# Fitting a helical minibinder to a phosphoribohydrolase surface

The surface this binder covers is mostly helical, with small and nonpolar side chains in the middle, charged ones around the rim and a few loops at one end. It belongs to cytokinin riboside 5'-monophosphate phosphoribohydrolase from Rhodospirillales. All structures and outcomes here are computed, and none has been measured.

Target sequence: MNINYLCVFCGASQGNNSVFRAAAVSLGSELAKNQIQLIYGGGSSGLMGFLANSVLESGGKVTGVIPQHLKDRELSHRGLTKLEVVDNMHQRKERMFELADGIVVLPGGVGTLEESLEIITWKQLGLHKKPIIFLNIMGYWEDFYNLIKGTVEQGFASEQTQNLYISIDTPDRLIPTLENL

The 75-residue starting binder: NRRRTRRRQIRRLIKNIEYVLELIVSRLEKKIKKAGGNGKDKEKLRQRIENVKEIYQEIIRDLKEEDEREEEDDQ

Computed backbone of the complex, before any changes:
Amino acid sequence: MNINYLCVFCGASQGNNSVFRAAAVSLGSELAKNQIQLIYGGGSSGLMGFLANSVLESGGKVTGVIPQHLKDRELSHRGLTKLEVVDNMHQRKERMFELADGIVVLPGGVGTLEESLEIITWKQLGLHKKPIIFLNIMGYWEDFYNLIKGTVEQGFASEQTQNLYISIDTPDRLIPTLENL
Amino acid sequence: NRRRTRRRQIRRLIKNIEYVLELIVSRLEKKIKKAGGNGKDKEKLRQRIENVKEIYQEIIRDLKEEDEREEEDDQ
Repeated sequence: MNINYLCVFCGASQGNNSVFRAAAVSLGSELAKNQIQLIYGGGSSGLMGFLANSVLESGGKVTGVIPQHLKDRELSHRGLTKLEVVDNMHQRKERMFELADGIVVLPGGVGTLEESLEIITWKQLGLHKKPIIFLNIMGYWEDFYNLIKGTVEQGFASEQTQNLYISIDTPDRLIPTLENL
Repeated sequence: NRRRTRRRQIRRLIKNIEYVLELIVSRLEKKIKKAGGNGKDKEKLRQRIENVKEIYQEIIRDLKEEDEREEEDDQ
């Protein structure tokens, strides 16, 4: 599979552990090193900022997608390769997905969870075949995996639901994982 | 053992960040060489190097502290 663009979902904050920042920086360098362009939400704070800055400082390209109302609040990153402005949050997610060949999920809050579940649902419905890779730094995503497992155990989801995404523990596992698809 | 796996992940991240810092600094130093005689441009690039070093070295220090904390909990 040929991957030229990866969309990354991540927190607008940096969290309470330096491993999250380290993962964002390392992921950004992996993308730039392998000539994979970053697609992301266009913000400058938290893990978004560390990720985008790492790609740019490593010589890579970054496209941000930000809704007009967040751009009006001056929340956009000001140094991106490209910034696309859309009308609302739904268009933001749709456009980010359209631009990407696959999705990587860094730690984040409810917004990251919402974005992730939507893409998983679309894949379950057969609307796309793009890889979805969770970066499970220090086990951050284990509670999410257990929640999905619970829906299978209680009969609300099929066993195949857990196969819609892939878990990796560190950013350097990303490229080998993509190559093995 | 989960604690040993965590320490291996932290050490791997440290090595990764150290490598990333080295690559970024090397790239910026090459830009300084290519800037020619424009002193303002060279000074801006030197400031970028110092800023990147400060940020990434802070991340490395915090990761080393996390690794040390995991070692102490082993006892």

The binder's first helix runs from the target's Met138 and Thr170, across Val19, Ala22 and Val25, to Glu57. Its second helix covers the target's Ser18 and Arg21 and also reaches Glu57. Each variant is made from the best design so far and compared with it.

## Around the target's Arg21 and Asp172

The first variant swaps Glu58 to Tyr and Ile59 to Phe in the binder's second helix. Glu58 grazes the target's Arg21, while Ile59 rests against Arg21 and Ala22. My read of the prediction is a large loss in affinity. The variant cannot be placed reliably on the target. Two aromatic rings may crowd this spot, but neither can be blamed individually.

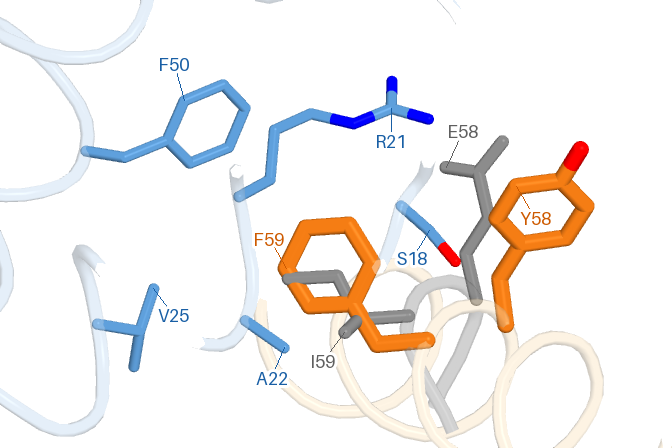
Ile59 to Phe and Glu58 to Tyr near Ser18, Arg21 and Ala22, with old side chains gray, new ones orange and target residues blue. The close-ups each come from a single predicted structure, whose polar contacts are dashed; a bond that most other predictions lack is treated as absent in the text.

In the first helix, Arg12 forms a salt bridge with the target's Asp172. When Arg12 to Ile is introduced, predicted binding improves, and this becomes the best design so far. Ile12 lies against the target's Thr170, and the binder's Leu13 now reaches Pro171. An exposed salt bridge competes with water, so a compact nonpolar contact may be worth more here.

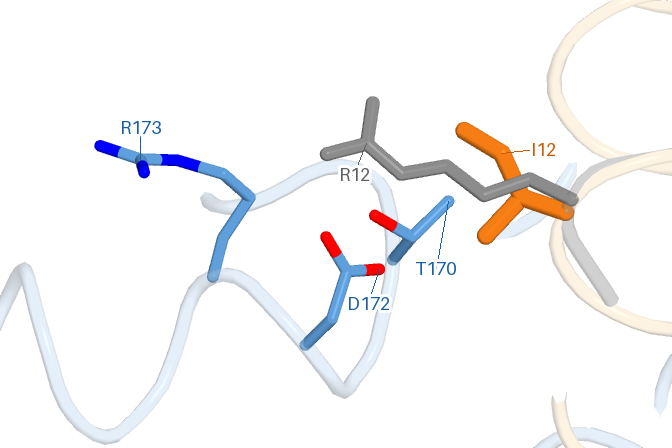
Arg12 to Ile beside the target's Thr170, Asp172 and Arg173.

## The central patch and the Glu57 edge

Next come Ile24 to Leu in the first helix and Ile55 to Thr in the second. Ile24 leans on the target's Glu57, and Ile55 just brushes Phe50. With this pair, the binder is predicted to end up binding much worse. Both new residues keep those contacts, but the binder's Leu13, Asn16 and Val20 lose theirs with Val19, Ser26 and Ser29, respectively. The first helix may have shifted, though either swap could be responsible.

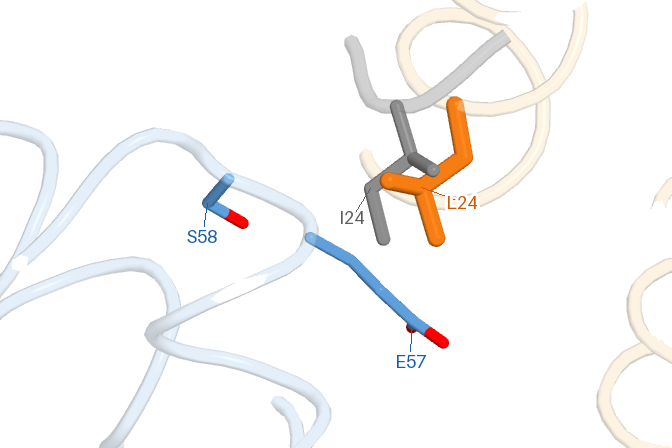
Ile24 to Leu beside the target's Glu57 and Ser58.

Another variant combines Leu13 to Lys with Arg27 to Tyr. Leu13 sits among the target's Val19, Ala22 and Pro171, while Arg27 hydrogen-bonds to the backbone of Glu57 and touches Ser58. Predicted affinity after these swaps is sharply reduced. No dependable bound arrangement emerges. Putting a charge in a nonpolar patch and removing arginine's hydrogen bond are both plausible costs.

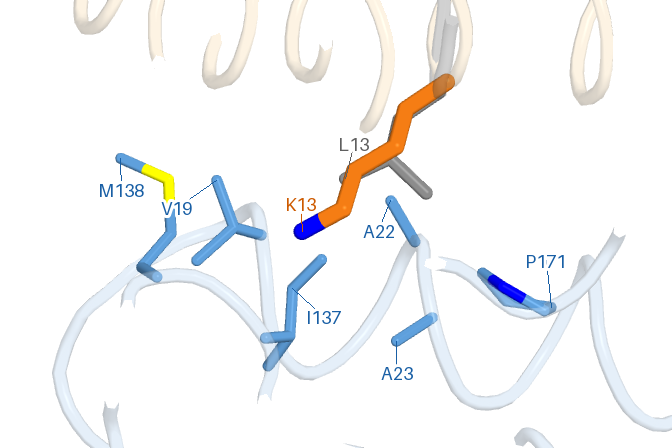
Leu13 to Lys near the target's Val19, Ala22 and Pro171, with the variant overlaid on the earlier design's pose.

The binder's Leu28 only skims the target's Glu57. After Leu28 to Asn, computed affinity stands below that of the best design so far. Asn28 makes no lasting target contact, and although some contacts form elsewhere, the binder loses its Arg48 salt bridge to Glu57 and its Leu13 and Val20 contacts with Val19 and Ser29. Asparagine favors helices less than leucine does, so it may unsettle the binder itself.

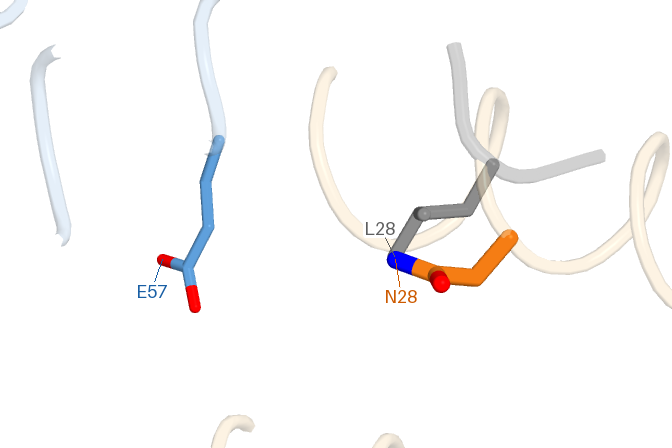
Leu28 to Asn near the target's Glu57.

Back in the center, Leu13 nestles against the target's Val19, Ala22 and Pro171. If Leu13 to Tyr is made, binding is expected to be poorer. Yet tyrosine keeps those neighbors, adds Ala23, Ile137 and Thr170, and hydrogen-bonds to the backbone of Asp169. Meanwhile the binder's Leu63 loses Ala22. The ring may be too bulky to sit comfortably, a reminder that more contacts need not mean a better fit.

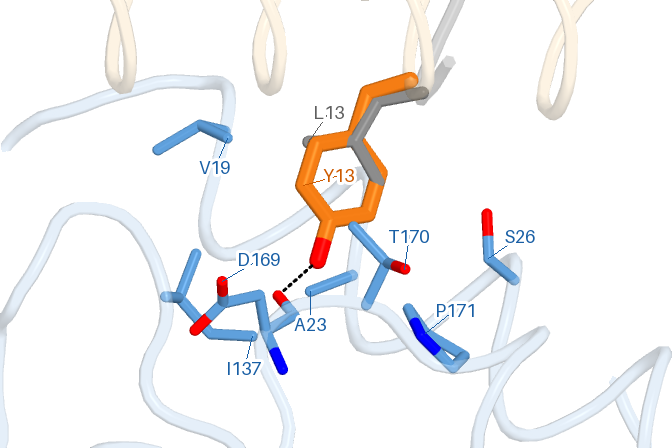
Leu13 to Tyr among the target's Val19, Ala23, Ile137, Asp169, Thr170 and Pro171.

Leu28 to Pro revisits the position that skims the target's Glu57. Here the prediction reads as a loss in affinity. Pro28 has no stable target contact, and despite gains elsewhere, the binder's Leu13 and Val20 again lose Val19 and Ser29. Proline lacks the backbone hydrogen that a helix needs, so both swaps at this position suggest that leucine supports the helix.

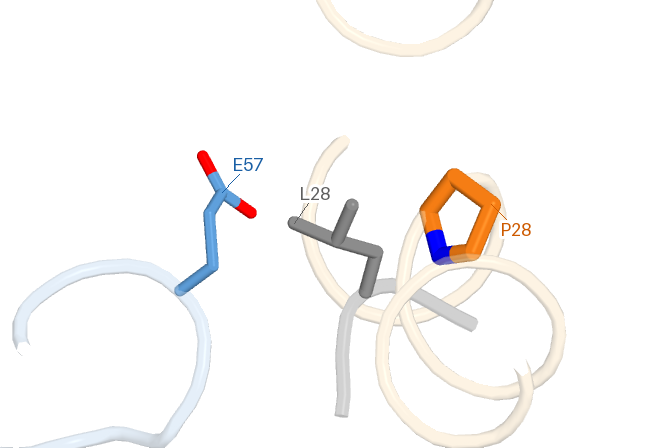
Leu28 to Pro near the target's Glu57.

## The Ser18 and Met138 end

Leu63, in the binder's second helix, covers the target's Ser18, Val19 and Ala22. When Leu63 to His is introduced, predicted binding declines steeply. The model finds no convincing placement for the binder. A flat, polar ring probably suits this largely nonpolar spot poorly.

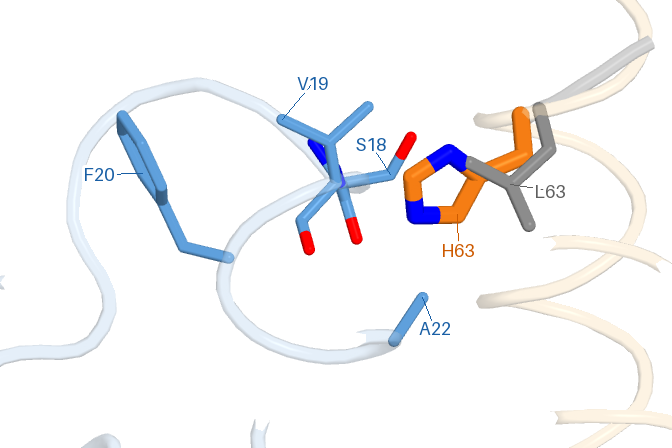
Leu63 to His near the target's Ser18, Val19 and Ala22, with the variant overlaid on the earlier design's pose.

Near the start of the first helix, Arg6 lies along the target's Met138. As for Arg6 to Ile, the binder is predicted to bind about as well as before, so Arg6 stays. Ile6 also touches Met138, while the binder's Ile10 loses that contact and Gln9 gains Ile137. Either side chain seems to offer methionine enough hydrocarbon surface.

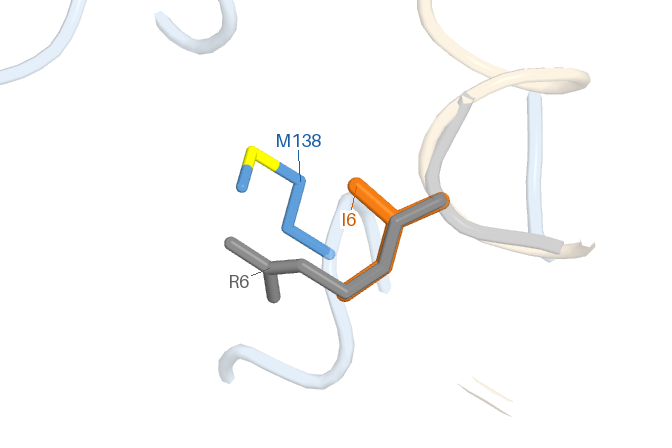
Arg6 to Ile beside the target's Met138.

## Beside the target's Glu57 and Phe50

Ile24 to Arg changes the binder residue that leans on the target's Glu57. Modelled affinity after this swap is greatly reduced. Arg24 touches Glu57 without forming a salt bridge, and although the second helix gains contacts, the binder's Asn16 loses its hydrogen bond to Ser26. A nearby opposite charge does not guarantee a pairing, and this position may prefer a compact side chain.

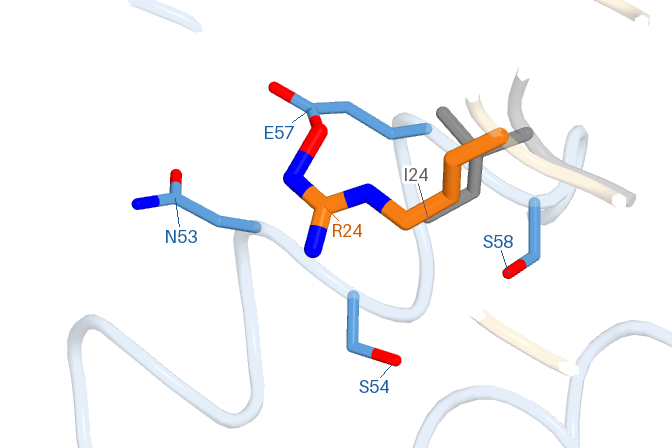
Ile24 to Arg near the target's Asn53, Ser54, Glu57 and Ser58.

The binder's Ile55 has only a glancing contact with the target's Phe50. After Ile55 to Glu, predicted affinity stands above that of the best design so far, and the swap is carried forward. Glu55 still only grazes Phe50, while the binder's Asp62 gains a hydrogen bond to Ser18 and Leu63 loses Ala22. That hydrogen bond also appears in poorer variants, so the contacts do not explain the gain.

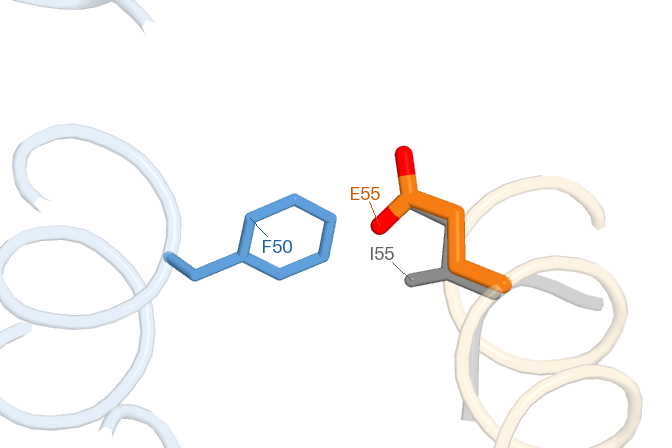
Ile55 to Glu beside the target's Phe50.

## Across both binder helices

The binder's Leu63 now rests on the target's Ser18 and Val19. If Leu63 to Ala is made, binding is predicted to be poorer. Alanine hardly reaches Ser18 and no longer meets Val19, and the binder's Asp62 loses its hydrogen bond to Ser18. New hydrogen bonds from its Gln9 to the target's loops do not compensate. Together with the histidine result, this suggests that the position needs both nonpolar character and reach.

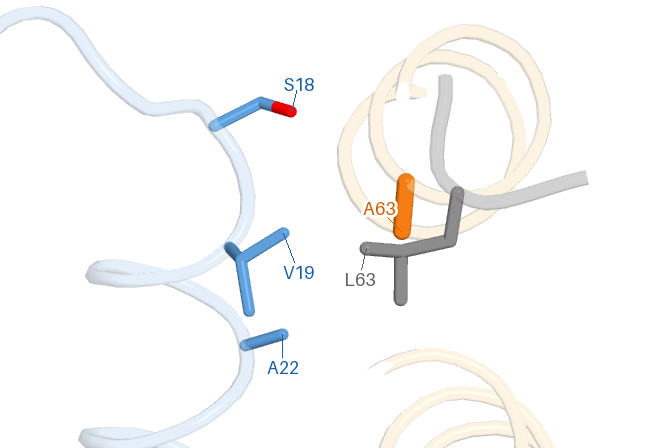
Leu63 to Ala near the target's Ser18, Val19 and Ala22.

Gln9 to Val and Ile24 to Val come together in the first helix. Gln9 touches the target's Met138 and Thr170 and hydrogen-bonds to the Met138 backbone, while Ile24 meets Glu57. My read of this prediction is a gain in affinity, and both swaps are kept. The valines retain those neighbors, though the hydrogen bond is gone. Short, branched side chains may fit more snugly, but the credit cannot be divided between them.

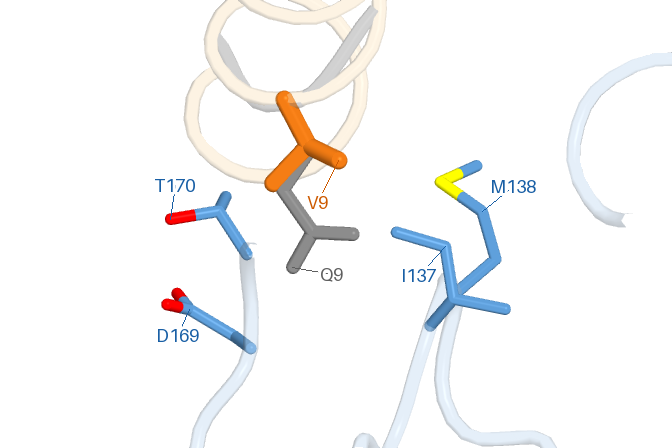
Gln9 to Val among the target's Ile137, Met138, Asp169 and Thr170.

In this design, Leu13 contacts the target's Val19, Ala22 and Ile137. When Leu13 to Ala is introduced, computed binding declines. Alanine only brushes Val19 and Ala22, and the binder loses Asn16's hydrogen bond to Asp172 and Glu58's salt bridge to Arg21. Alanine probably underfills the space that tyrosine crowds.

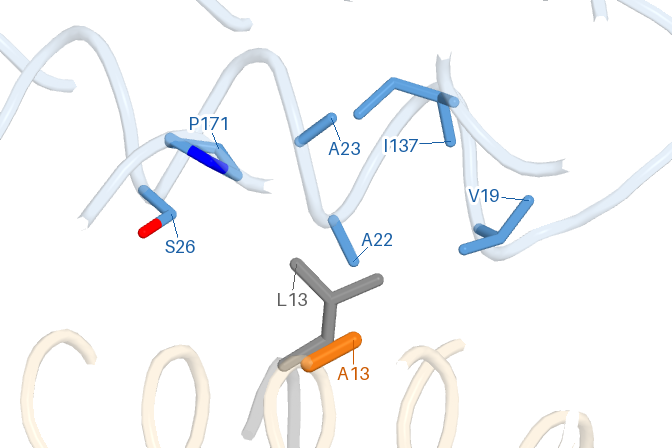
Leu13 to Ala among the target's Val19, Ala22, Ile137 and Pro171.

Ile17 to Val and Asp62 to Glu alter one residue in each helix. Ile17 covers the target's Ala22 and Val25, while Asp62 hydrogen-bonds to Ser18 and forms a salt bridge with Arg21. With this pair, predicted binding ends up about the same, and neither swap is kept. Val17 loses Val25, and Glu62 keeps the salt bridge but drops the hydrogen bond. The binder's Glu58 also loses its salt bridge to Arg21, while Asn16 settles against Ser26. These conservative changes may be tolerated or may offset each other.

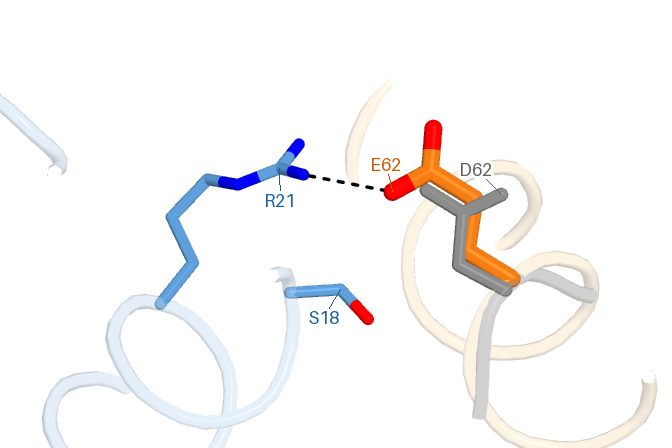
Asp62 to Glu beside the target's Ser18 and Arg21.

## What this surface asks of a binder

The best design overall carries Gln9 to Val, Arg12 to Ile, Ile24 to Val and Ile55 to Glu. It is predicted to bind far better than the start, with a confidently modelled interface.

Final sequence: NRRRTRRRVIRILIKNIEYVLELVVSRLEKKIKKAGGNGKDKEKLRQRIENVKEEYQEIIRDLKEEDEREEEDDQ

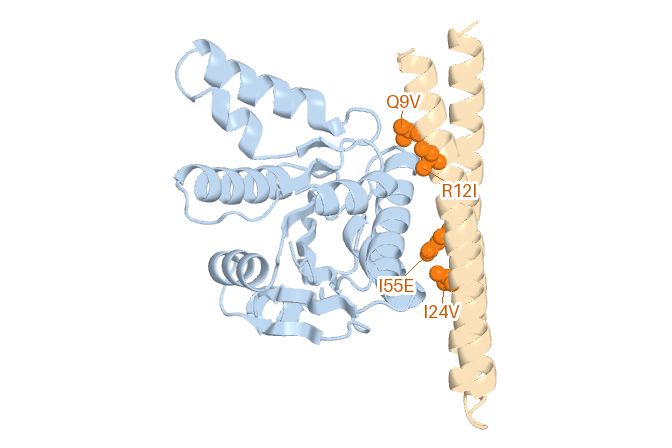
The final complex, with the target pale blue, the binder pale orange and side chains that differ from the start as orange spheres.

The predictions favor a closely fitted aliphatic center. The binder's Leu13, Ile17, Val20, Ile59 and Leu63 cover the target's helix from Ser18 to Ser29, and leucine beats every alternative tried at 13 and 63. Toward the target's loops, isoleucine is favored over arginine at binder position 12, while position 6 accepts either. Valines at 9 and 24 are favored as a pair, as is glutamate at 55 on its own.

At the rim, the best model pairs the binder's Arg27 and Arg48 with the target's Glu57, and its Glu58 and Asp62 with Arg21. The binder's Asn16 hydrogen-bonds to Ser26 and Asp172.

The predictions argue against rings or alanine at 13 and 63, arginine at 24, paired aromatics at 58 and 59, and helix-weakening residues at 28, even though that position hardly meets the target.